Designing a minibinder against a Hyphomicrobiales response regulator receiver domain

The target was a response regulator receiver domain-containing protein from Hyphomicrobiales.

Target sequence: MKSPILIVEDDTAVRDSLRMVLEIYGYAVEVFASGEALLTYKNLGGSRCVILDVNLPGASGLETLARMHAEKIAIPAIVVSGRANRDARAQAEKLKALAFFDKPIDIDALLTTLHALGT

Starting binder sequence: SSSEEEEEERRRRREKLRELLERLVDAYLRVRESGDGDDEEAEGLAEAIETIYNPYMKELKQQ

Here is the predicted structure of the unmutated complex.
Amino acid sequence: MKSPILIVEDDTAVRDSLRMVLEIYGYAVEVFASGEALLTYKNLGGSRCVILDVNLPGASGLETLARMHAEKIAIPAIVVSGRANRDARAQAEKLKALAFFDKPIDIDALLTTLHALGT
Amino acid sequence: SSSEEEEEERRRRREKLRELLERLVDAYLRVRESGDGDDEEAEGLAEAIETIYNPYMKELKQQ
């Protein structure tokens, strides 16, 4: 019964590819297409970590992260953004994100970050 | 023993498959999200990923 890594990404193919690589490395994974779907997940606060794409339908990943903070949900967050987005990086830092990655995600860097959490 | 050698070989094979899947996903995301390729290249990478993922997960469940 492992606490899952949560992935919020609206592109189904990208989401599935990320899920597959994490699962093969032994992580439990739950996936969501929107921040709204994530925020209704019952085990959100008990999850290992959330990987949030900034660019989502509806509320952005950063708006979603801010909502998590307002609800006192303090799990680690990894924020992912397309193109070098200085504003998104600054906001992720203010919200105390564990890490920020530009797309395309470097999978080795992502796995390294997640392994650091696996204590 | 022969049983220990078989277990070690399965472990090495699993490690190689994980590394290959990681490289394929990395390449897929570069094509998909940076515009450095075309749709046929992305589709081929996605198929290769599933070709590795499905048998790997089936083998893992048999243990």

All structures and changes in binding were predicted by computation, and none was checked by experiment.

The first round changed binder glutamate 22, in helix 1, to lysine. The glutamate had hydrogen-bonded to target Tyr25 and rested against Ile107 and Leu111, close to the like charge of Asp108. Predicted binding was stronger, and the variant became the parent sequence. Lys22 lay against all of these residues and formed a salt bridge with Asp108, so the gain probably came partly from turning a repulsion into an attraction.

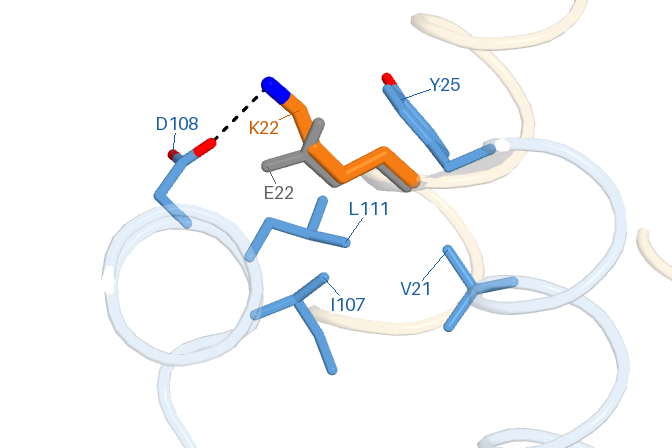
Glutamate 22 (gray) to lysine (orange), with target Val21, Tyr25, Ile107, Asp108 and Leu111 in blue. Throughout, dashed lines are the polar contacts of just the one model drawn; the description keeps to bonds found in a majority of the models.

Round two changed arginine 30, which leaned on target Pro104 from helix 1, to alanine. The variant scored below the parent sequence and was set aside. Ala30 only grazed the proline, suggesting that a methyl group was too short to cover this part of the target loop.

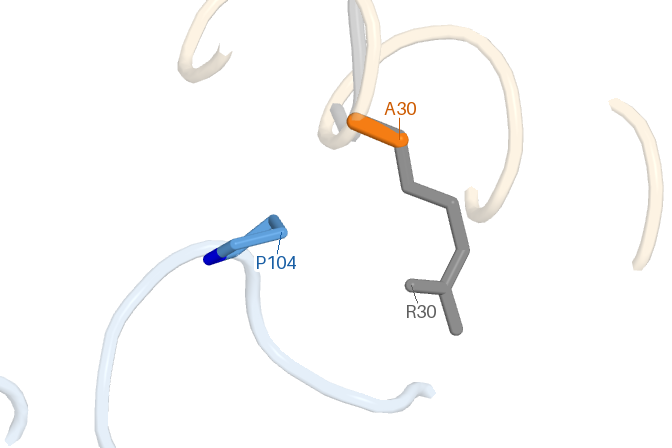
Arginine 30 to alanine, with target Pro104.

In round three, tyrosine 28 of helix 1, which lay against target Ala13 and Ser17, was changed to serine. Predicted binding was about the same, and the parent sequence was retained. Ser28 made only marginal contact with Ser17. Elsewhere, binder Asp26 lost its hydrogen bond to the target Ile107 backbone, and binder Arg32 lost its salt bridge with target Asp11. The tyrosine ring appeared dispensable, although the contacts did not explain why these losses cost so little.

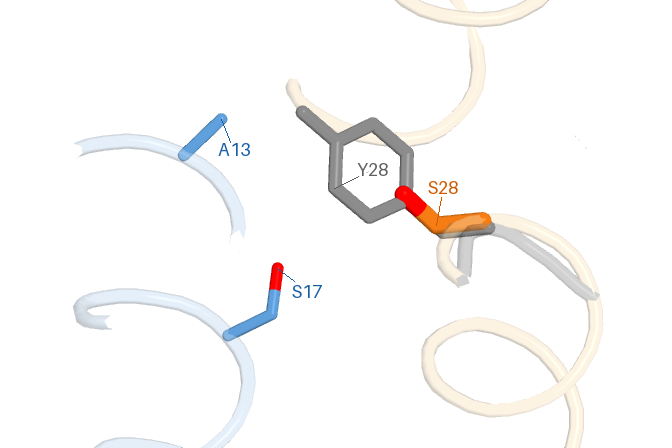
Tyrosine 28 to serine, with target Ala13 and Ser17.

Round four changed lysine 22 to arginine. The lysine had touched target Tyr25, Ile107 and Leu111 while pairing with Asp108. The result was a poorer predicted binder, so lysine stayed. Arg22 kept the same neighbors and the salt bridge, leaving the decline unexplained by contacts. Its broad, flat guanidinium group may have fitted less comfortably than the compact amine of lysine.

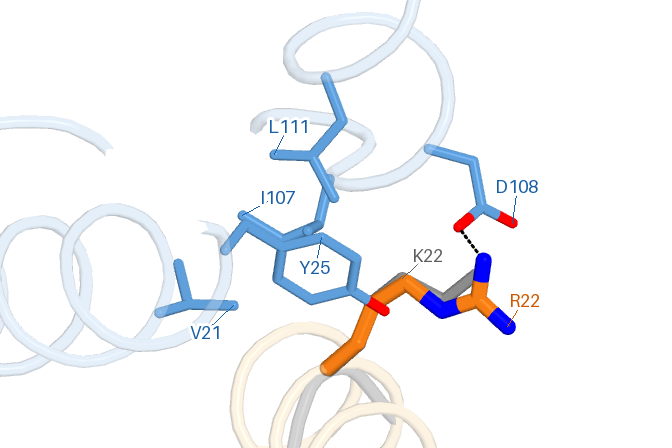
Lysine 22 to arginine, with target Val21, Tyr25, Ile107, Asp108 and Leu111.

The fifth substitution was glutamate 33 to glutamine, in helix 1. The glutamate had contacted target Val14 and formed a salt bridge with Lys103, but it also sat near the negative Glu9. The variant scored about level with the parent sequence and was not adopted. Gln33 lay along target Lys103 and Pro104 and hydrogen-bonded to the backbone of Ile105. That bond and the relief of repulsion plausibly offset the lost salt bridge.

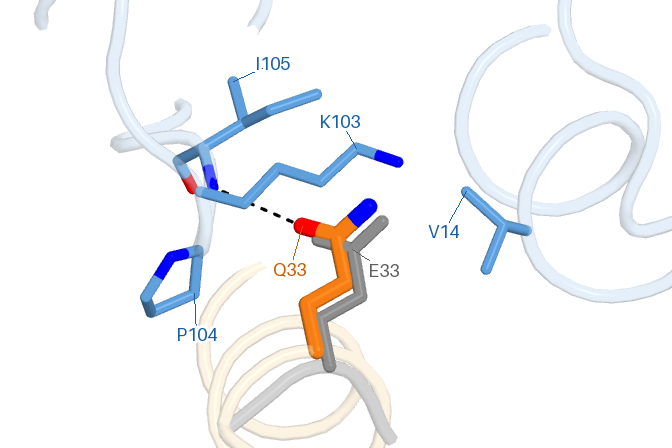
Glutamate 33 to glutamine, with target Val14, Lys103, Pro104 and Ile105.

Round six changed leucine 21, a helix 1 residue resting on target Ile24, to tyrosine. The modelled interface deteriorated, and leucine was kept. The binder took up a different position, in which Tyr21 had no lasting contact with the target. A rigid ring with a polar tip was probably hard to accommodate where leucine had met an aliphatic surface.

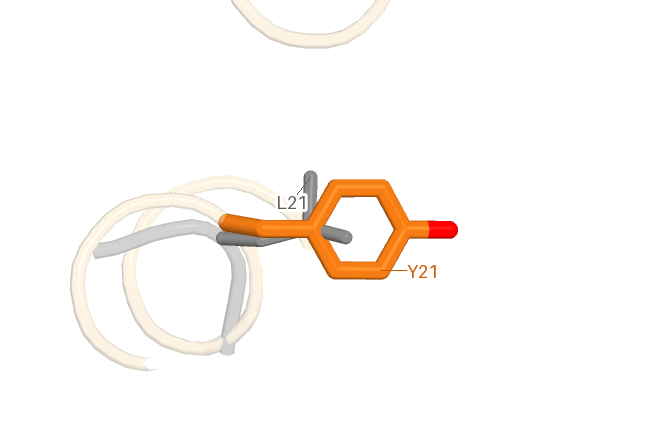
Leucine 21 to tyrosine, with the parent binder superimposed on the variant's pose.

In round seven, lysine 22 was changed to alanine, removing the side chain that reached target Tyr25, Ile107, Asp108 and Leu111. Predicted binding was weaker, and the substitution was dropped. Ala22 made no consistent contact, and binder Glu33 lost its salt bridge with target Lys103, although binder Leu17 now met target Ile24. Lysine had likely contributed through both its hydrocarbon stem and its charged tip.

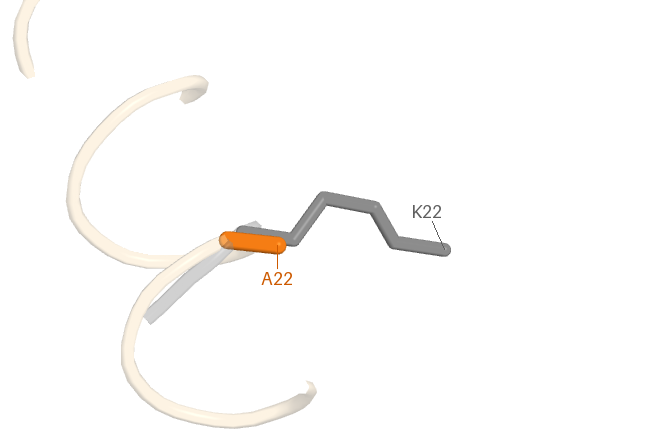
Lysine 22 to alanine, with the parent binder overlaid on the variant's pose.

Round eight changed arginine 18 of helix 1 to tryptophan. The arginine had lain across target Ile24 and Tyr25, with its backbone hydrogen-bonded to Tyr25. The substitution was predicted to destabilize the complex and was not kept. The binder docked differently, and Trp18 found no stable partner. The bulky indole perhaps could not follow the surface as a flexible side chain could.

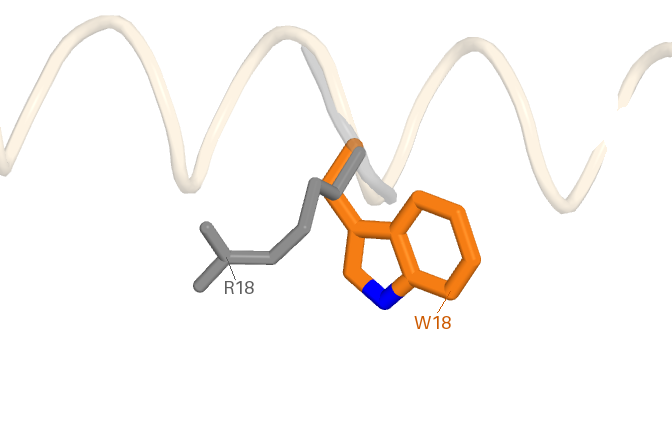
Arginine 18 to tryptophan, with the parent binder aligned to the variant's pose.

The ninth round changed valine 25 to lysine. From helix 1, the valine had nestled among target Ser17, Val21 and Ile107. Predicted binding was far weaker, and the parent sequence stood. The binder adopted another pose, with Lys25 making no persistent contact. The original arrangement would presumably have buried a long, charged side chain in a largely nonpolar space with no compensating charge.

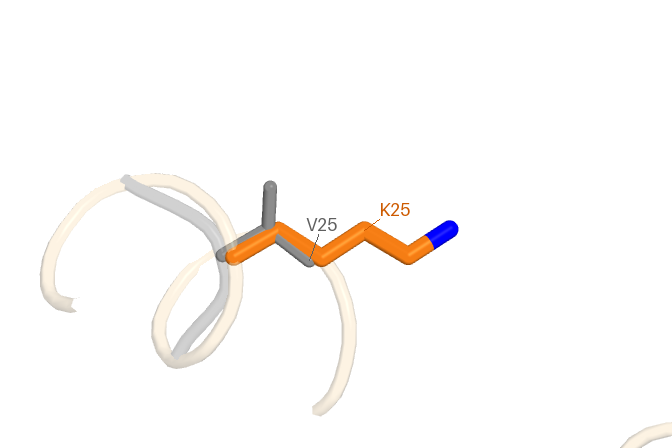
Valine 25 to lysine, with the parent binder superimposed on the variant's pose.

Round ten changed methionine 57, a helix 2 residue without regular target contact, to histidine. This variant scored below the parent sequence and was discarded. His57 brushed target Glu23 and Ile24, but such faint contacts offered no clear reason for the decline.

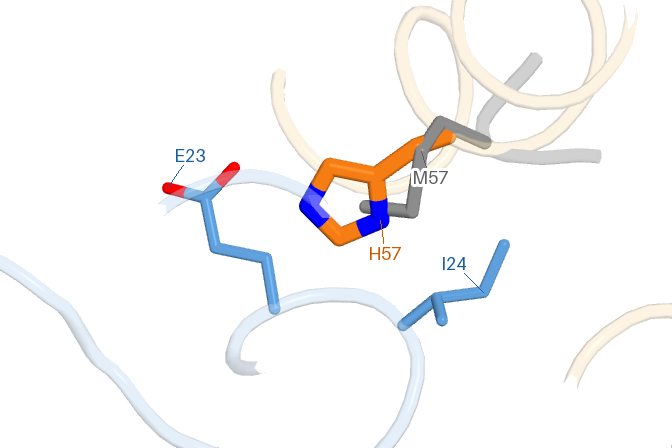
Methionine 57 to histidine, with target Glu23 and Ile24.

In round eleven, tyrosine 28, still lying against target Ala13 and Ser17, was changed to histidine. The modelled interface improved, and His28 joined Lys22 in the parent sequence. Histidine kept the contact with Ala13 and hydrogen-bonded to Ser17, while binder Ile49 and Glu50 in helix 2 settled against target Met20. Since serine had brought no gain, smaller size alone was an unlikely explanation. A compact ring able to both pack and hydrogen-bond seemed to suit the site, and the new helix 2 contacts may also have helped.

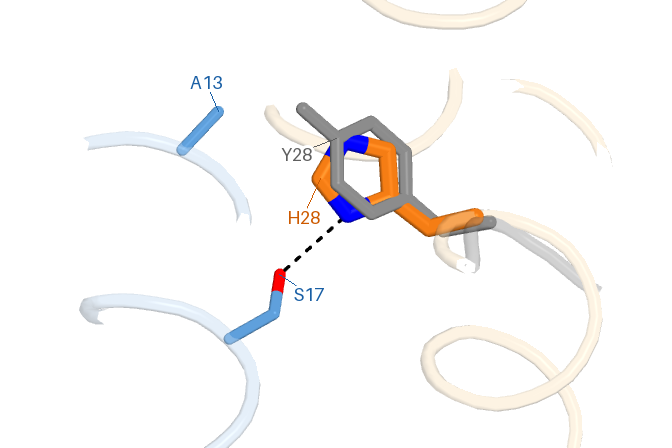
Tyrosine 28 to histidine, with target Ala13 and Ser17.

Round twelve changed aspartate 26 of helix 1 to asparagine. The aspartate had hydrogen-bonded to the backbone of target Ile107 while sitting near the similarly charged Asp106. The substitution was predicted to stabilize the complex and was carried forward. Asn26 preserved the backbone bond, fitted against Ile107 and added a hydrogen bond to target Asp108. The neutral amide probably suited this acidic stretch because it removed a repulsion and could donate a hydrogen bond, with little change in shape.

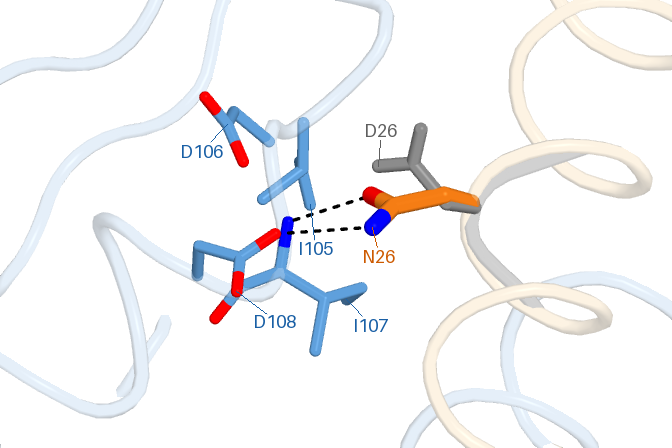
Aspartate 26 to asparagine, with target Ile105, Asp106, Ile107 and Asp108.

The thirteenth substitution was arginine 18 to glutamine, at the position covering target Ile24 and Tyr25. It gave a poorer predicted binder than the parent sequence, so arginine remained. Gln18 retained those contacts and the bond from its own backbone to Tyr25, and it even added a hydrogen bond to the Ile24 backbone. The contacts therefore did not account for the result, though the length or charge of arginine may have mattered.

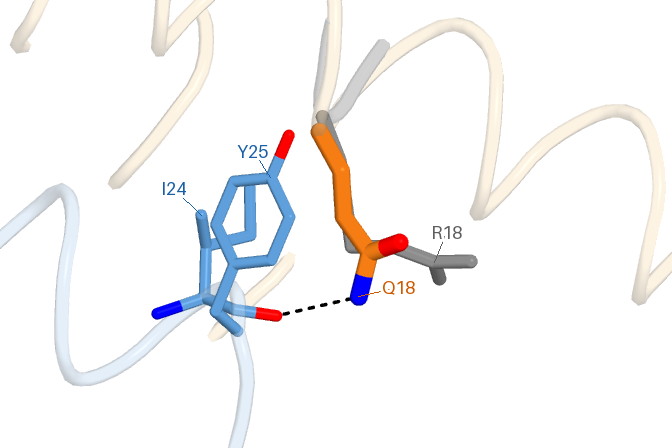
Arginine 18 to glutamine, with target Ile24 and Tyr25.

Round fourteen changed leucine 21, which by then touched target Val21 as well as Ile24, to alanine. The variant scored far below the parent sequence and was rejected. The binder could not be placed reliably, so no new contacts could be assigned. Taken with the tyrosine result, this suggested a need for an intermediate size, enough to fill the hydrophobic site without crowding it.

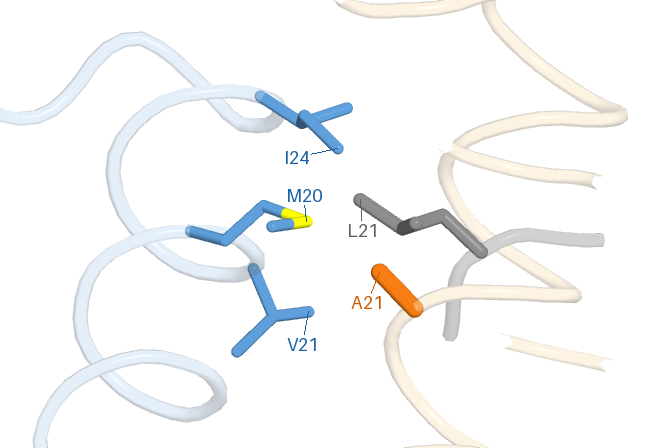
Leucine 21 to alanine, with target Met20, Val21 and Ile24.

In round fifteen, tyrosine 53 of helix 2 was changed to aspartate. The tyrosine had rested on target Met20 and hydrogen-bonded to Arg19 and Glu23. The modelled interface deteriorated sharply, and tyrosine was retained. Asp53 had no sustained contact, and the binder shifted. Its Arg14 and Leu17 now met target Ile24, its Arg18 traded the hydrogen bond with target Tyr25 for one to the Ile24 backbone, and its Lys22 no longer packed against target Asp108 and Leu111. Aspartate was probably too short and polar to cover Met20, and Glu23 may have repelled it.

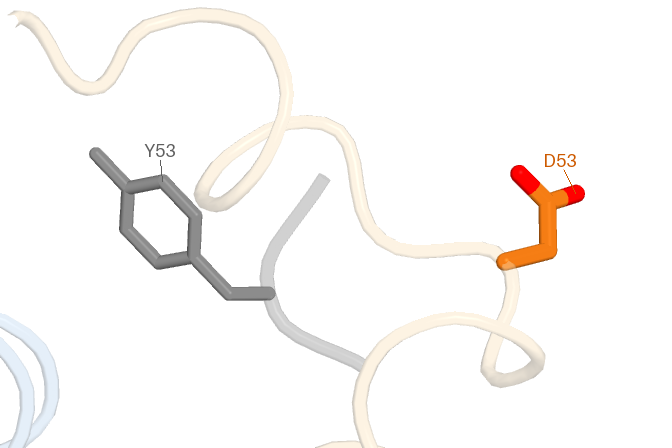
Tyrosine 53 to aspartate, with the parent binder overlaid on the variant's pose.

Round sixteen changed isoleucine 49, another helix 2 neighbor of target Met20, to alanine. Predicted binding was much weaker, and the parent sequence was left as it was. Ala49 no longer engaged the target. Binder Leu17, Leu21 and Leu24 gained contacts with target Ile24, Met20 and Ser17, respectively, but binder Arg18 lost its backbone bond to target Tyr25, and binder Lys22 lost its packing against target Asp108 and Leu111. The bulk of isoleucine thus seemed to help seat both helices.

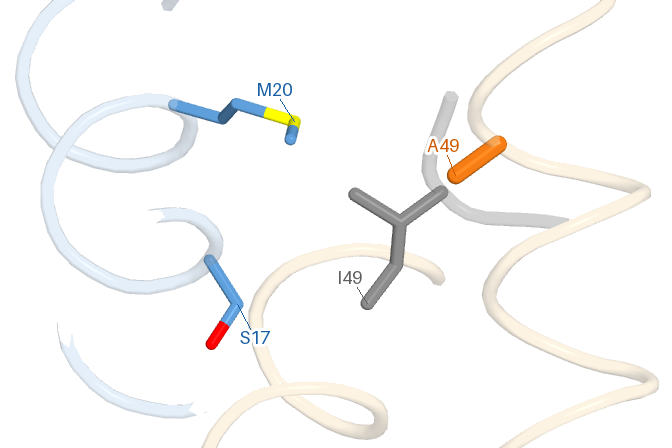
Isoleucine 49 to alanine, with target Ser17 and Met20.

Round seventeen changed glutamate 50, which also lay against target Met20, to lysine. Predicted binding was essentially unchanged, and glutamate stayed. Lys50 made the same contact, which suggested that the hydrocarbon stem common to both residues mattered more than the sign of the charge.

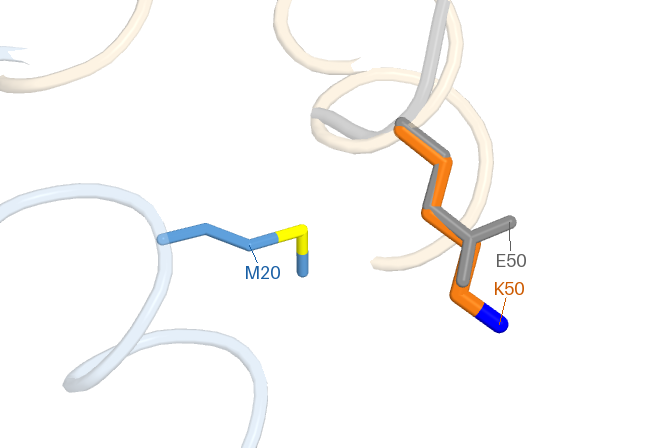
Glutamate 50 to lysine, with target Met20.

The best design was the parent sequence established in round twelve, combining glutamate 22 to lysine, tyrosine 28 to histidine and aspartate 26 to asparagine. It was a far better predicted binder than the starting design, and its interface was modelled with confidence.

Final binder sequence: SSSEEEEEERRRRREKLRELLKRLVNAHLRVRESGDGDDEEAEGLAEAIETIYNPYMKELKQQ

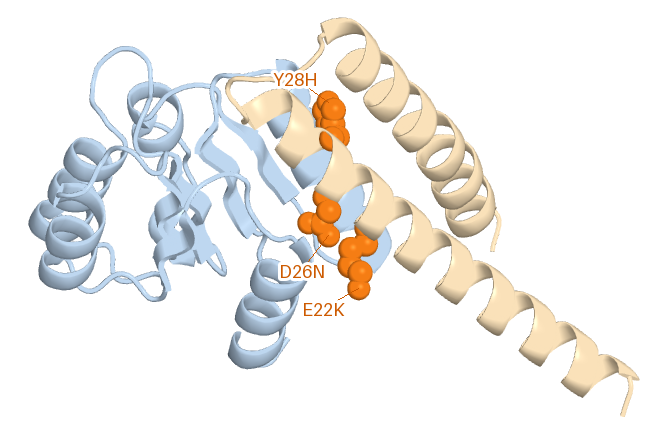
The final complex, with the target in pale blue, the binder in pale orange and the substituted side chains Lys22, Asn26 and His28 as orange spheres.

Against this target, the predictions favored a closely fitted hydrophobic center. Binder position 21 called for a leucine-sized aliphatic side chain against target Val21 and Ile24, and position 25 for a compact nonpolar one between target Ser17, Val21 and Ile107. On helix 2, a bulky aliphatic residue at 49 and a hydrogen-bonding aromatic at 53 covered target Met20. Shrinking binder residue 21 or 49 to alanine, or placing lysine at 25 or aspartate at 53, brought the largest predicted losses.

Around that center, the predictions favored polar side chains matched to their neighbors: lysine at binder position 22 and a neutral amide at 26 beside target Asp106 and Asp108, and histidine at 28 beside target Ser17. Arginine was preferred to the alternatives tried at binder positions 18 and 30, whereas 33 tolerated glutamine and 50 tolerated lysine. Binder Leu29, Arg32 and Tyr56 also touched the target but were never varied. The features to avoid, as modelled, were acidic residues at 22 and 26, large aromatic rings at 18 and 21, arginine or alanine in place of Lys22, and histidine at 57.